Side-chain substitutions in a minibinder against a Fictibacillus HPr domain-containing protein

The target, an HPr domain-containing protein from Fictibacillus, is represented by this sequence: MKNISSRSYSANGKITAAKAMSILKTAHKYKNKVFISREGMTLPAQQLASLVSFFLTLKEGESFLVIAEGRDADAFLDHLHHQFQ

The starting design is a 94-residue minibinder: NEEEEEEERERLVKLVEKRPGGLEFLIEALIQYVNEMGGKEIDVFARKVRLLVKKYKDKRSLVEALRKALKKAKGEELRKEIKKFIEIAKKELQ

This is the structural model for those sequences.
Amino acid sequence: MKNISSRSYSANGKITAAKAMSILKTAHKYKNKVFISREGMTLPAQQLASLVSFFLTLKEGESFLVIAEGRDADAFLDHLHHQFQ
Amino acid sequence: NEEEEEEERERLVKLVEKRPGGLEFLIEALIQYVNEMGGKEIDVFARKVRLLVKKYKDKRSLVEALRKALKKAKGEELRKEIKKFIEIAKKELQ
């Protein structure tokens, strides 16, 4: 049974490179597909170029989703959530 | 193929040149990637930075970003690679 879960975040202040890369690092630890998404744009979060382009074009205060698909989707999102607080 | 790879390289450099702080963000992301994922990922760093040395127009800003990244780099192998690219980029200022 596949699990699809997501969490919403706001770009309050600049999303640092360290925070952006925590998505990639955490996704490397878990076997699932991870995406980042906002209005009109959904990109694979496990590619460095996609993360850079997504966060460089993200507007102050804009909301975005981190979407995880797979058996470990909830565990991935819980782990990531602690890093984004 | 080679044409698709060249187009992706061009898009990345263009994006980084057009956004305030884009160069610093990319280099910091690469450093964080190598610091967290291990020394095998130095090749990913080297390929992307070599692309910047070849195609990023403002070499002075590239040198400054690499110097800042050197302070945050973990491990001697990564630091050596950053120092190498600093010297290459400085030569292109002449």

The site is mostly helical and largely nonpolar. From the binder's second helix, Phe25 lies against target Thr16, Ala17, Val52, Phe55 and Leu56, while binder Ala29, Gln32 and Tyr33 gather around target Met21. Farther along, binder Glu36 forms a salt bridge with target Lys25. From the first helix, binder Leu15 meets target Ser53 and Leu56.

All structures and outcomes here are computational predictions, not measurements. Each variant is made from the best design so far, the incumbent, and compared with it.

1. The Phe25Met/Glu92Lys variant is predicted to show far weaker binding than the starting design, which remains the incumbent. No reliable arrangement of the complex emerges. Binder position 92, in the fifth helix, has no stable contact with the target, so suspicion falls on position 25. A flexible methionine may poorly replace the broad ring that spans target Ala17, Val52 and Leu56, although this pair alone cannot establish that.

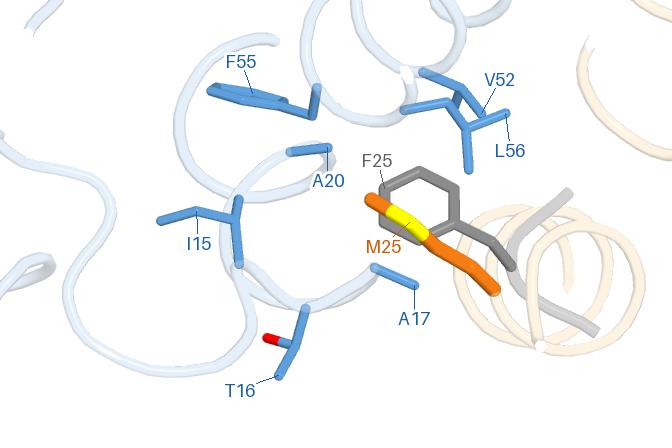
Binder Phe25Met is shown near target Ala17, Val52, Phe55 and Leu56, with the old side chain gray, the new one orange and target residues blue. These views use one predicted model apiece and draw its polar contacts as dashes; the text follows the consensus of the predictions, so the two can differ.

2. The Gly22Met/Glu36Tyr variant should, by prediction, bind much less tightly than the incumbent, and is set aside. Binder Gly22 originally grazes target Leu56, and binder Glu36 pairs with target Lys25; after substitution the binder cannot be placed with confidence. Tyrosine cannot supply the negative charge of the salt bridge, and methionine adds bulk where there was no side chain. Either could be responsible.

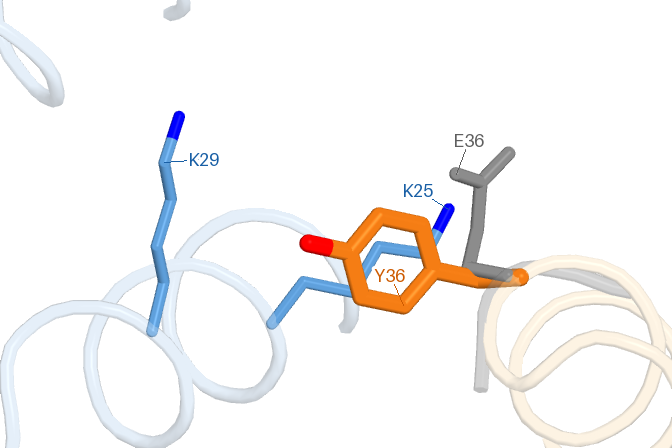
Binder Glu36Tyr is shown with target Lys25 and Lys29.

3. Glu8Gln/Phe25Tyr merits attention because it is predicted to improve binding. Binder Tyr25 keeps the ring's contacts with target Thr16, Ala17, Val52 and Leu56, gives up target Phe55, and adds a hydrogen bond to the backbone of target Ile15. A hydroxyl plausibly suits this edge of the site, where a loop offers backbone partners. Binder Gln8 brushes target Gln47, whereas the glutamate had no lasting contact. Neither substitution is isolated, and both pass into the new incumbent.

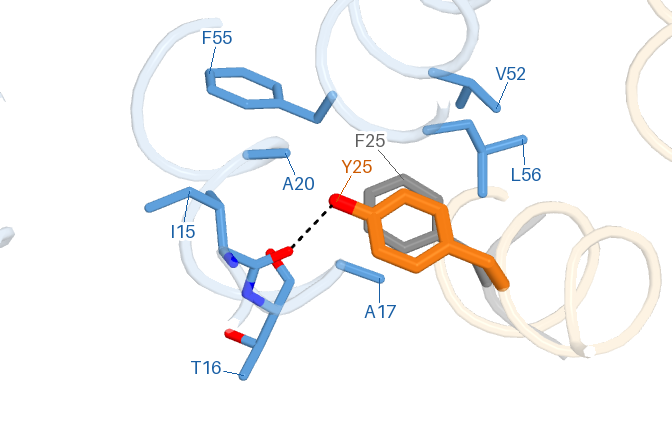
Binder Phe25Tyr is shown among target Ile15, Thr16, Ala17, Val52 and Leu56.

4. The Leu12Asp variant is expected to show far weaker binding than the incumbent, and is not kept. Leu12, in the binder's first helix, rests on target Ala49 and Val52, and with aspartate there is no dependable bound structure. The likely difficulty is that a short, charged side chain must shed water beside nonpolar groups that offer nothing in return.

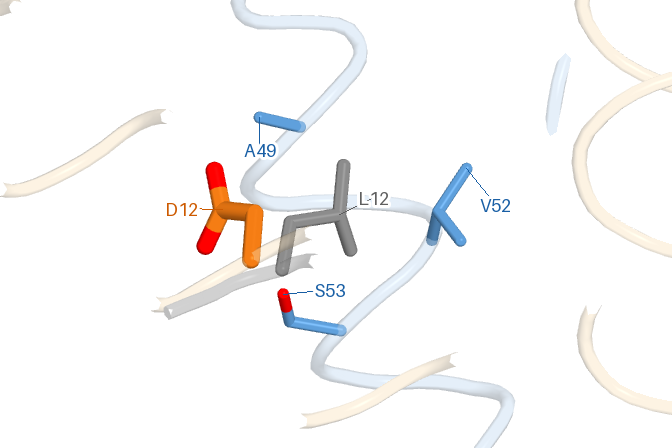
Binder Leu12Asp, superimposed on the earlier design's pose, is shown with target Ala49, Val52 and Ser53.

5. The Tyr25Met variant should bind far less tightly in the prediction, leaving the incumbent unchanged. The tyrosine provides both nonpolar packing and a hydrogen bond to target Ile15, and the methionine variant finds no convincing placement. This single substitution suggests that hydrophobicity is insufficient at binder position 25 and that the flat, rigid ring matters. It also makes methionine a plausible cause of the loss in variant 1.

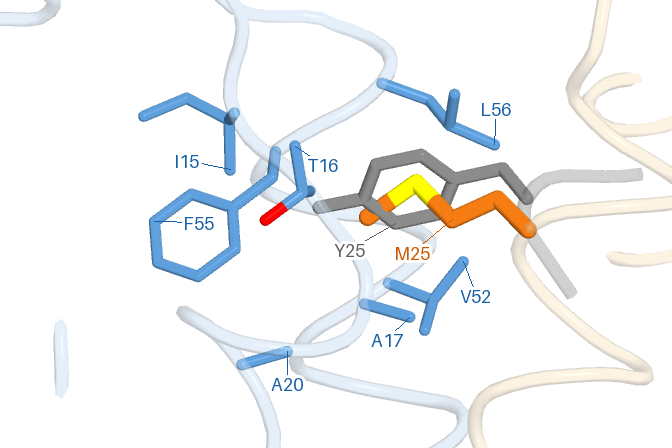
Binder Tyr25Met is shown beside target Ile15, Ala17, Val52 and Leu56.

6. Leu12Asn is of interest because it impairs predicted binding, though less severely than aspartate does. Where leucine sits against target Ala49 and Val52, asparagine only skims target Ala49 and Ser53. Binder Gln8 gains contact with target Ala49, but binder Tyr25 loses target Val52. A neutral amide seems easier to accommodate than a charge while still lacking leucine's nonpolar surface. Leucine stays.

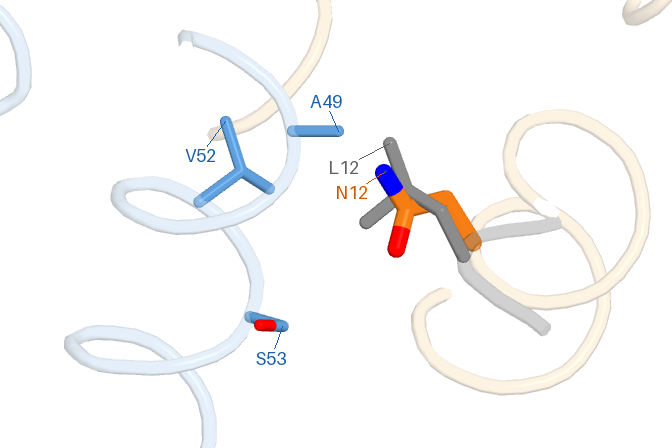
Binder Leu12Asn is shown with target Ala49, Val52 and Ser53.

7. The Leu15Glu/Leu26Asp variant is predicted to show much weaker binding than the incumbent, and is discarded. Binder Leu15 covers target Ser53 and Leu56, and binder Leu26 meets target Val52. With carboxylates at both positions, the geometry of the complex becomes uncertain. Charge probably suits this nonpolar patch poorly, and aspartate may also destabilize the binder's second helix, but the two contributions cannot be separated.

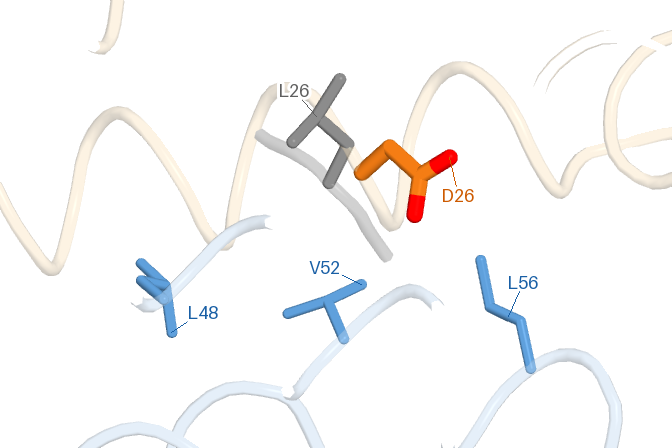
Binder Leu26Asp is shown near target Leu48, Val52 and Leu56.

8. The Leu12Met/Glu36Lys variant should, as modelled, bind less tightly than the incumbent, so neither substitution is retained. Binder Met12 keeps target Ala49 but loses target Val52. Binder Lys36 lies along target Met21 and Lys25, replacing the glutamate's salt bridge to the latter with a meeting of like charges. Reduced packing and repulsion are both reasonable explanations.

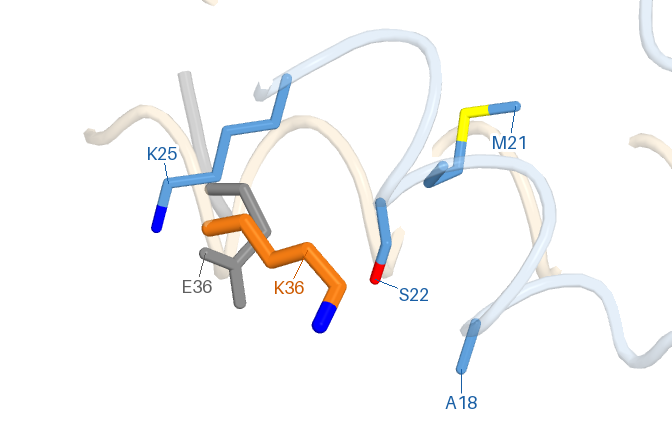
Binder Glu36Lys is shown with target Ala18, Met21, Ser22 and Lys25.

9. Ala29Gly/Tyr33Gln deserves a look because it sharply impairs predicted binding. In the incumbent, binder Ala29 touches target Met21, and binder Tyr33 rests on target Leu24 and Leu48. The variant has no well-defined bound position and is dropped. Both substitutions withdraw nonpolar surface from a hydrophobic region, and glycine may additionally loosen the helix that presents it.

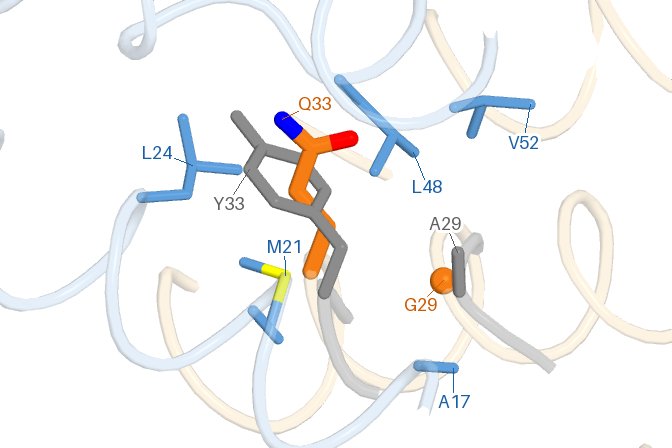
Binder Ala29Gly/Tyr33Gln is shown near target Met21, Leu24 and Leu48.

10. The Tyr25Phe/Gln32Glu variant is expected to show binding on par with the incumbent, which it does not replace. Binder Phe25 loses the hydrogen bond to target Ile15 and regains target Phe55. Binder Glu32 preserves glutamine's contacts with target Ala18 and Met21 and adds a salt bridge to target Lys25. Elsewhere, binder Leu12 releases target Ala49 and Val52, and binder Tyr33 releases target Leu48. The salt bridge may offset these losses, or the exchanged interactions may simply matter little.

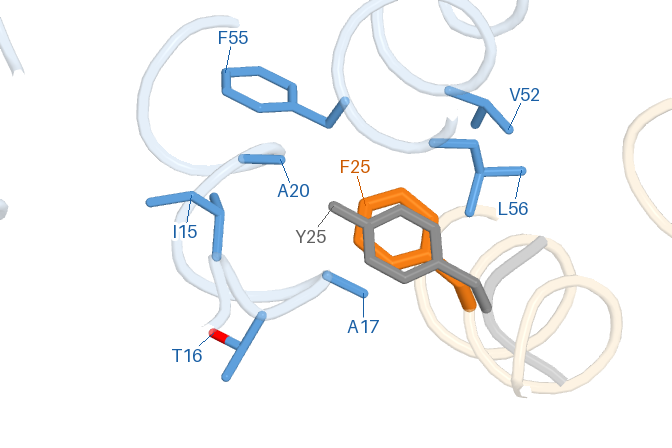
Binder Tyr25Phe is shown among target Ile15, Ala17, Val52, Phe55 and Leu56.

11. The Leu12Met variant should have lower predicted affinity than the incumbent, and is not adopted. As in variant 8, methionine holds target Ala49 but loses target Val52, suggesting that branched leucine fits better than an unbranched chain. Because this substitution is unfavorable alone, the decline in variant 8 cannot be taken as evidence against binder Lys36.

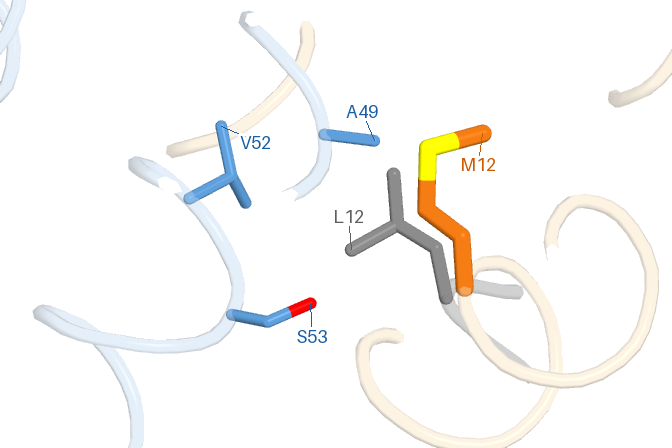
Binder Leu12Met is shown with target Ala49, Val52 and Ser53.

12. Gln32Leu is informative because it leaves predicted binding about the same. Leucine maintains the contacts with target Ala18 and Met21 and also reaches target Ala17. Binder position 32 appears to accept either a polar or a nonpolar side chain, and the added contact brings no evident benefit. The incumbent keeps glutamine.

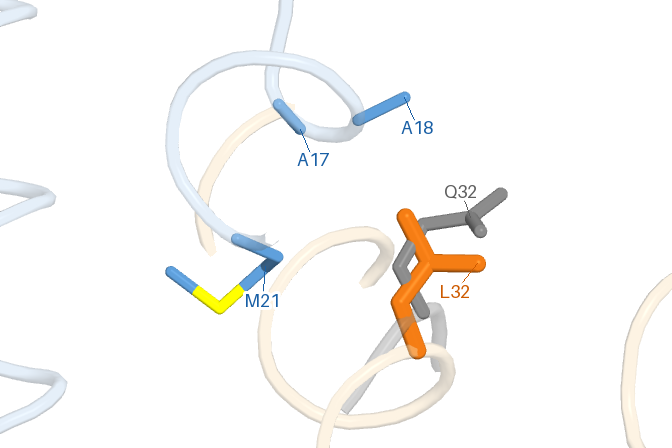
Binder Gln32Leu is shown beside target Ala17, Ala18 and Met21.

13. The Ala29Lys/Tyr33Lys variant is predicted to show far weaker binding than the incumbent, and is set aside. The original side chains face target Met21, Leu24 and Leu48, and the lysines yield no trustworthy complex. Burying two charges there is probably costly, and lysine may not fit the space alanine occupies. As in variant 9, the two positions change together and cannot be judged individually.

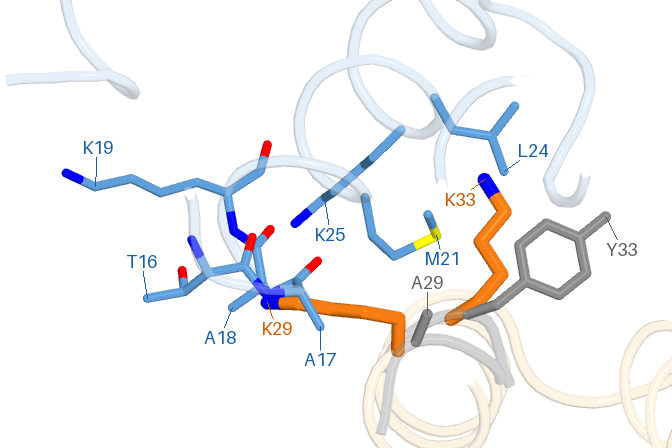
Binder Ala29Lys/Tyr33Lys, overlaid on the earlier design's pose, is shown with target Ala17, Met21, Leu24 and Lys25.

14. The Glu5Lys/Arg19Tyr variant should, by prediction, bind more tightly than the incumbent, and both substitutions are carried forward. In the loop between the binder's first two helices, Arg19 contacts target Thr57, whereas Tyr19 covers target Leu56 as well. Binder position 5 makes no persistent contact before or after, and binder Leu12 loses target Ala49. A ring extending the nonpolar interface is an attractive explanation, although the charge reversal at position 5 could contribute indirectly.

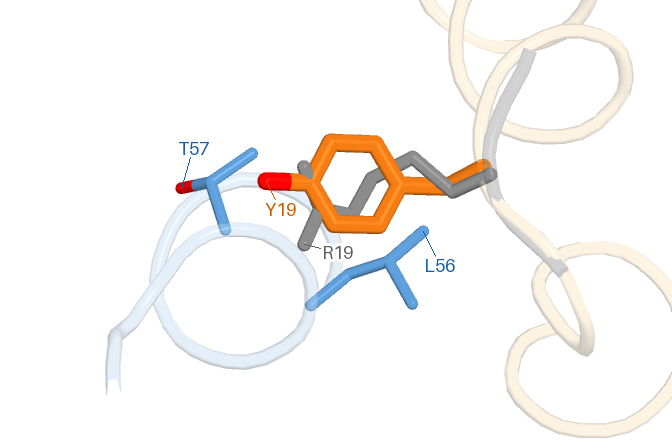
Binder Arg19Tyr is shown with target Leu56 and Thr57.

15. Tyr25Asp/Met37Arg warrants attention because it greatly impairs predicted binding. In the incumbent, binder Tyr25 reaches from target Lys14 across to target Val52 and Leu56, and binder Met37 lies against target His28. The variant cannot be positioned reliably and is discarded. Losing the ring is a likely cause, consistent with variant 5, but the charge introduced at position 37 may add to the damage.

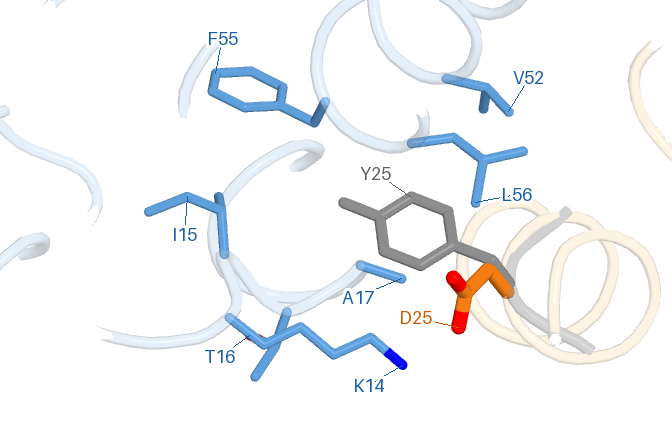
Binder Tyr25Asp, placed on the earlier design's pose, is shown with target Lys14, Ile15, Val52 and Leu56.

16. The Glu28Lys/Gln32Arg variant is expected to show weaker binding, so the incumbent stands. Binder Glu28 rests against target Ala17, which the lysine scarcely reaches, while binder Arg32 retains glutamine's contacts with target Ala18 and Met21. The contacts change little and explain the result only partly. Added positive charge may be unwelcome near a target segment that already carries Lys14, Lys19 and Lys25.

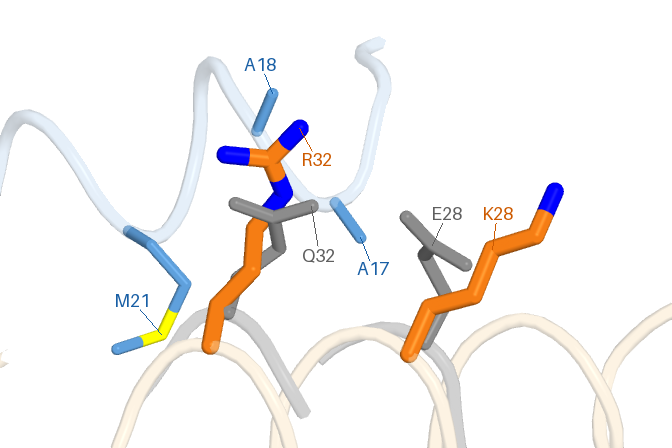
Binder Glu28Lys/Gln32Arg is shown near target Ala17, Ala18 and Met21.

17. The Tyr33Leu variant should, as modelled, bind more tightly than the incumbent, and replaces it. Tyrosine contacts target Leu24 and Leu48; leucine contacts target Met21 and Leu48. Other contacts form along the same helix: binder Tyr25 gains target Phe55, binder Ala29 gains target Leu48, and binder Met37 gains target Leu24. The smaller, still hydrophobic side chain appears to let the whole helix settle more closely against the target.

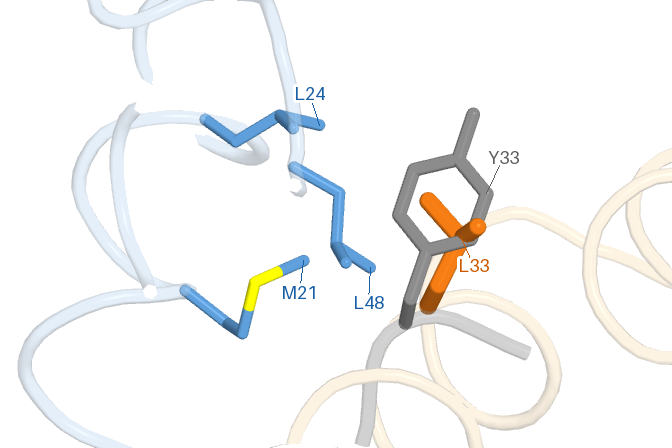
Binder Tyr33Leu is shown with target Met21, Leu24 and Leu48.

The best design overall is variant 17, which carries Glu5Lys/Glu8Gln/Arg19Tyr/Phe25Tyr/Tyr33Leu. Its interface is modelled with confidence, and it is predicted to bind far better than the starting design. Its sequence is: NEEEKEEQRERLVKLVEKYPGGLEYLIEALIQLVNEMGGKEIDVFARKVRLLVKKYKDKRSLVEALRKALKKAKGEELRKEIKKFIEIAKKELQ

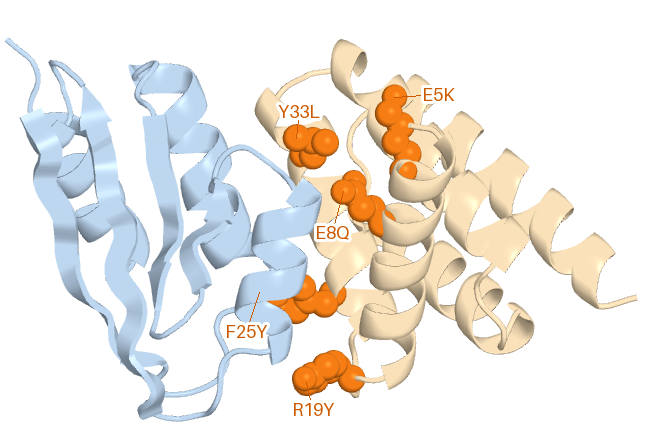
The final complex is shown with the target pale blue, the binder pale orange and the side chains that differ from the start as orange spheres.

Against this target, the predictions favor a mostly nonpolar helical face anchored by an aromatic ring at binder position 25. Tyrosine there ultimately hydrogen-bonds to the backbone of target Ile15 and Thr16, although phenylalanine also appears serviceable. Binder position 33 favors leucine over tyrosine and, with binder Ala29, Leu30 and Met37, covers the patch formed by target Met21, Leu24 and Leu48. Binder Leu15, Tyr19 and Leu26 extend the packing across target Val52 to Thr57, though their support comes only from paired substitutions. Binder position 12 prefers leucine to aspartate, asparagine or methionine; since its contacts come and go, it may also support the binder's own fold.

At the margin, binder position 32 tolerates glutamine, leucine and possibly glutamate, and the best design keeps binder Glu28 against target Ala17 and binder Glu36 paired with target Lys25. The predictions argue against removing the ring at position 25, against placing charged or small polar side chains on the nonpolar face and, more tentatively, against adding positive charge at binder positions 28 and 32.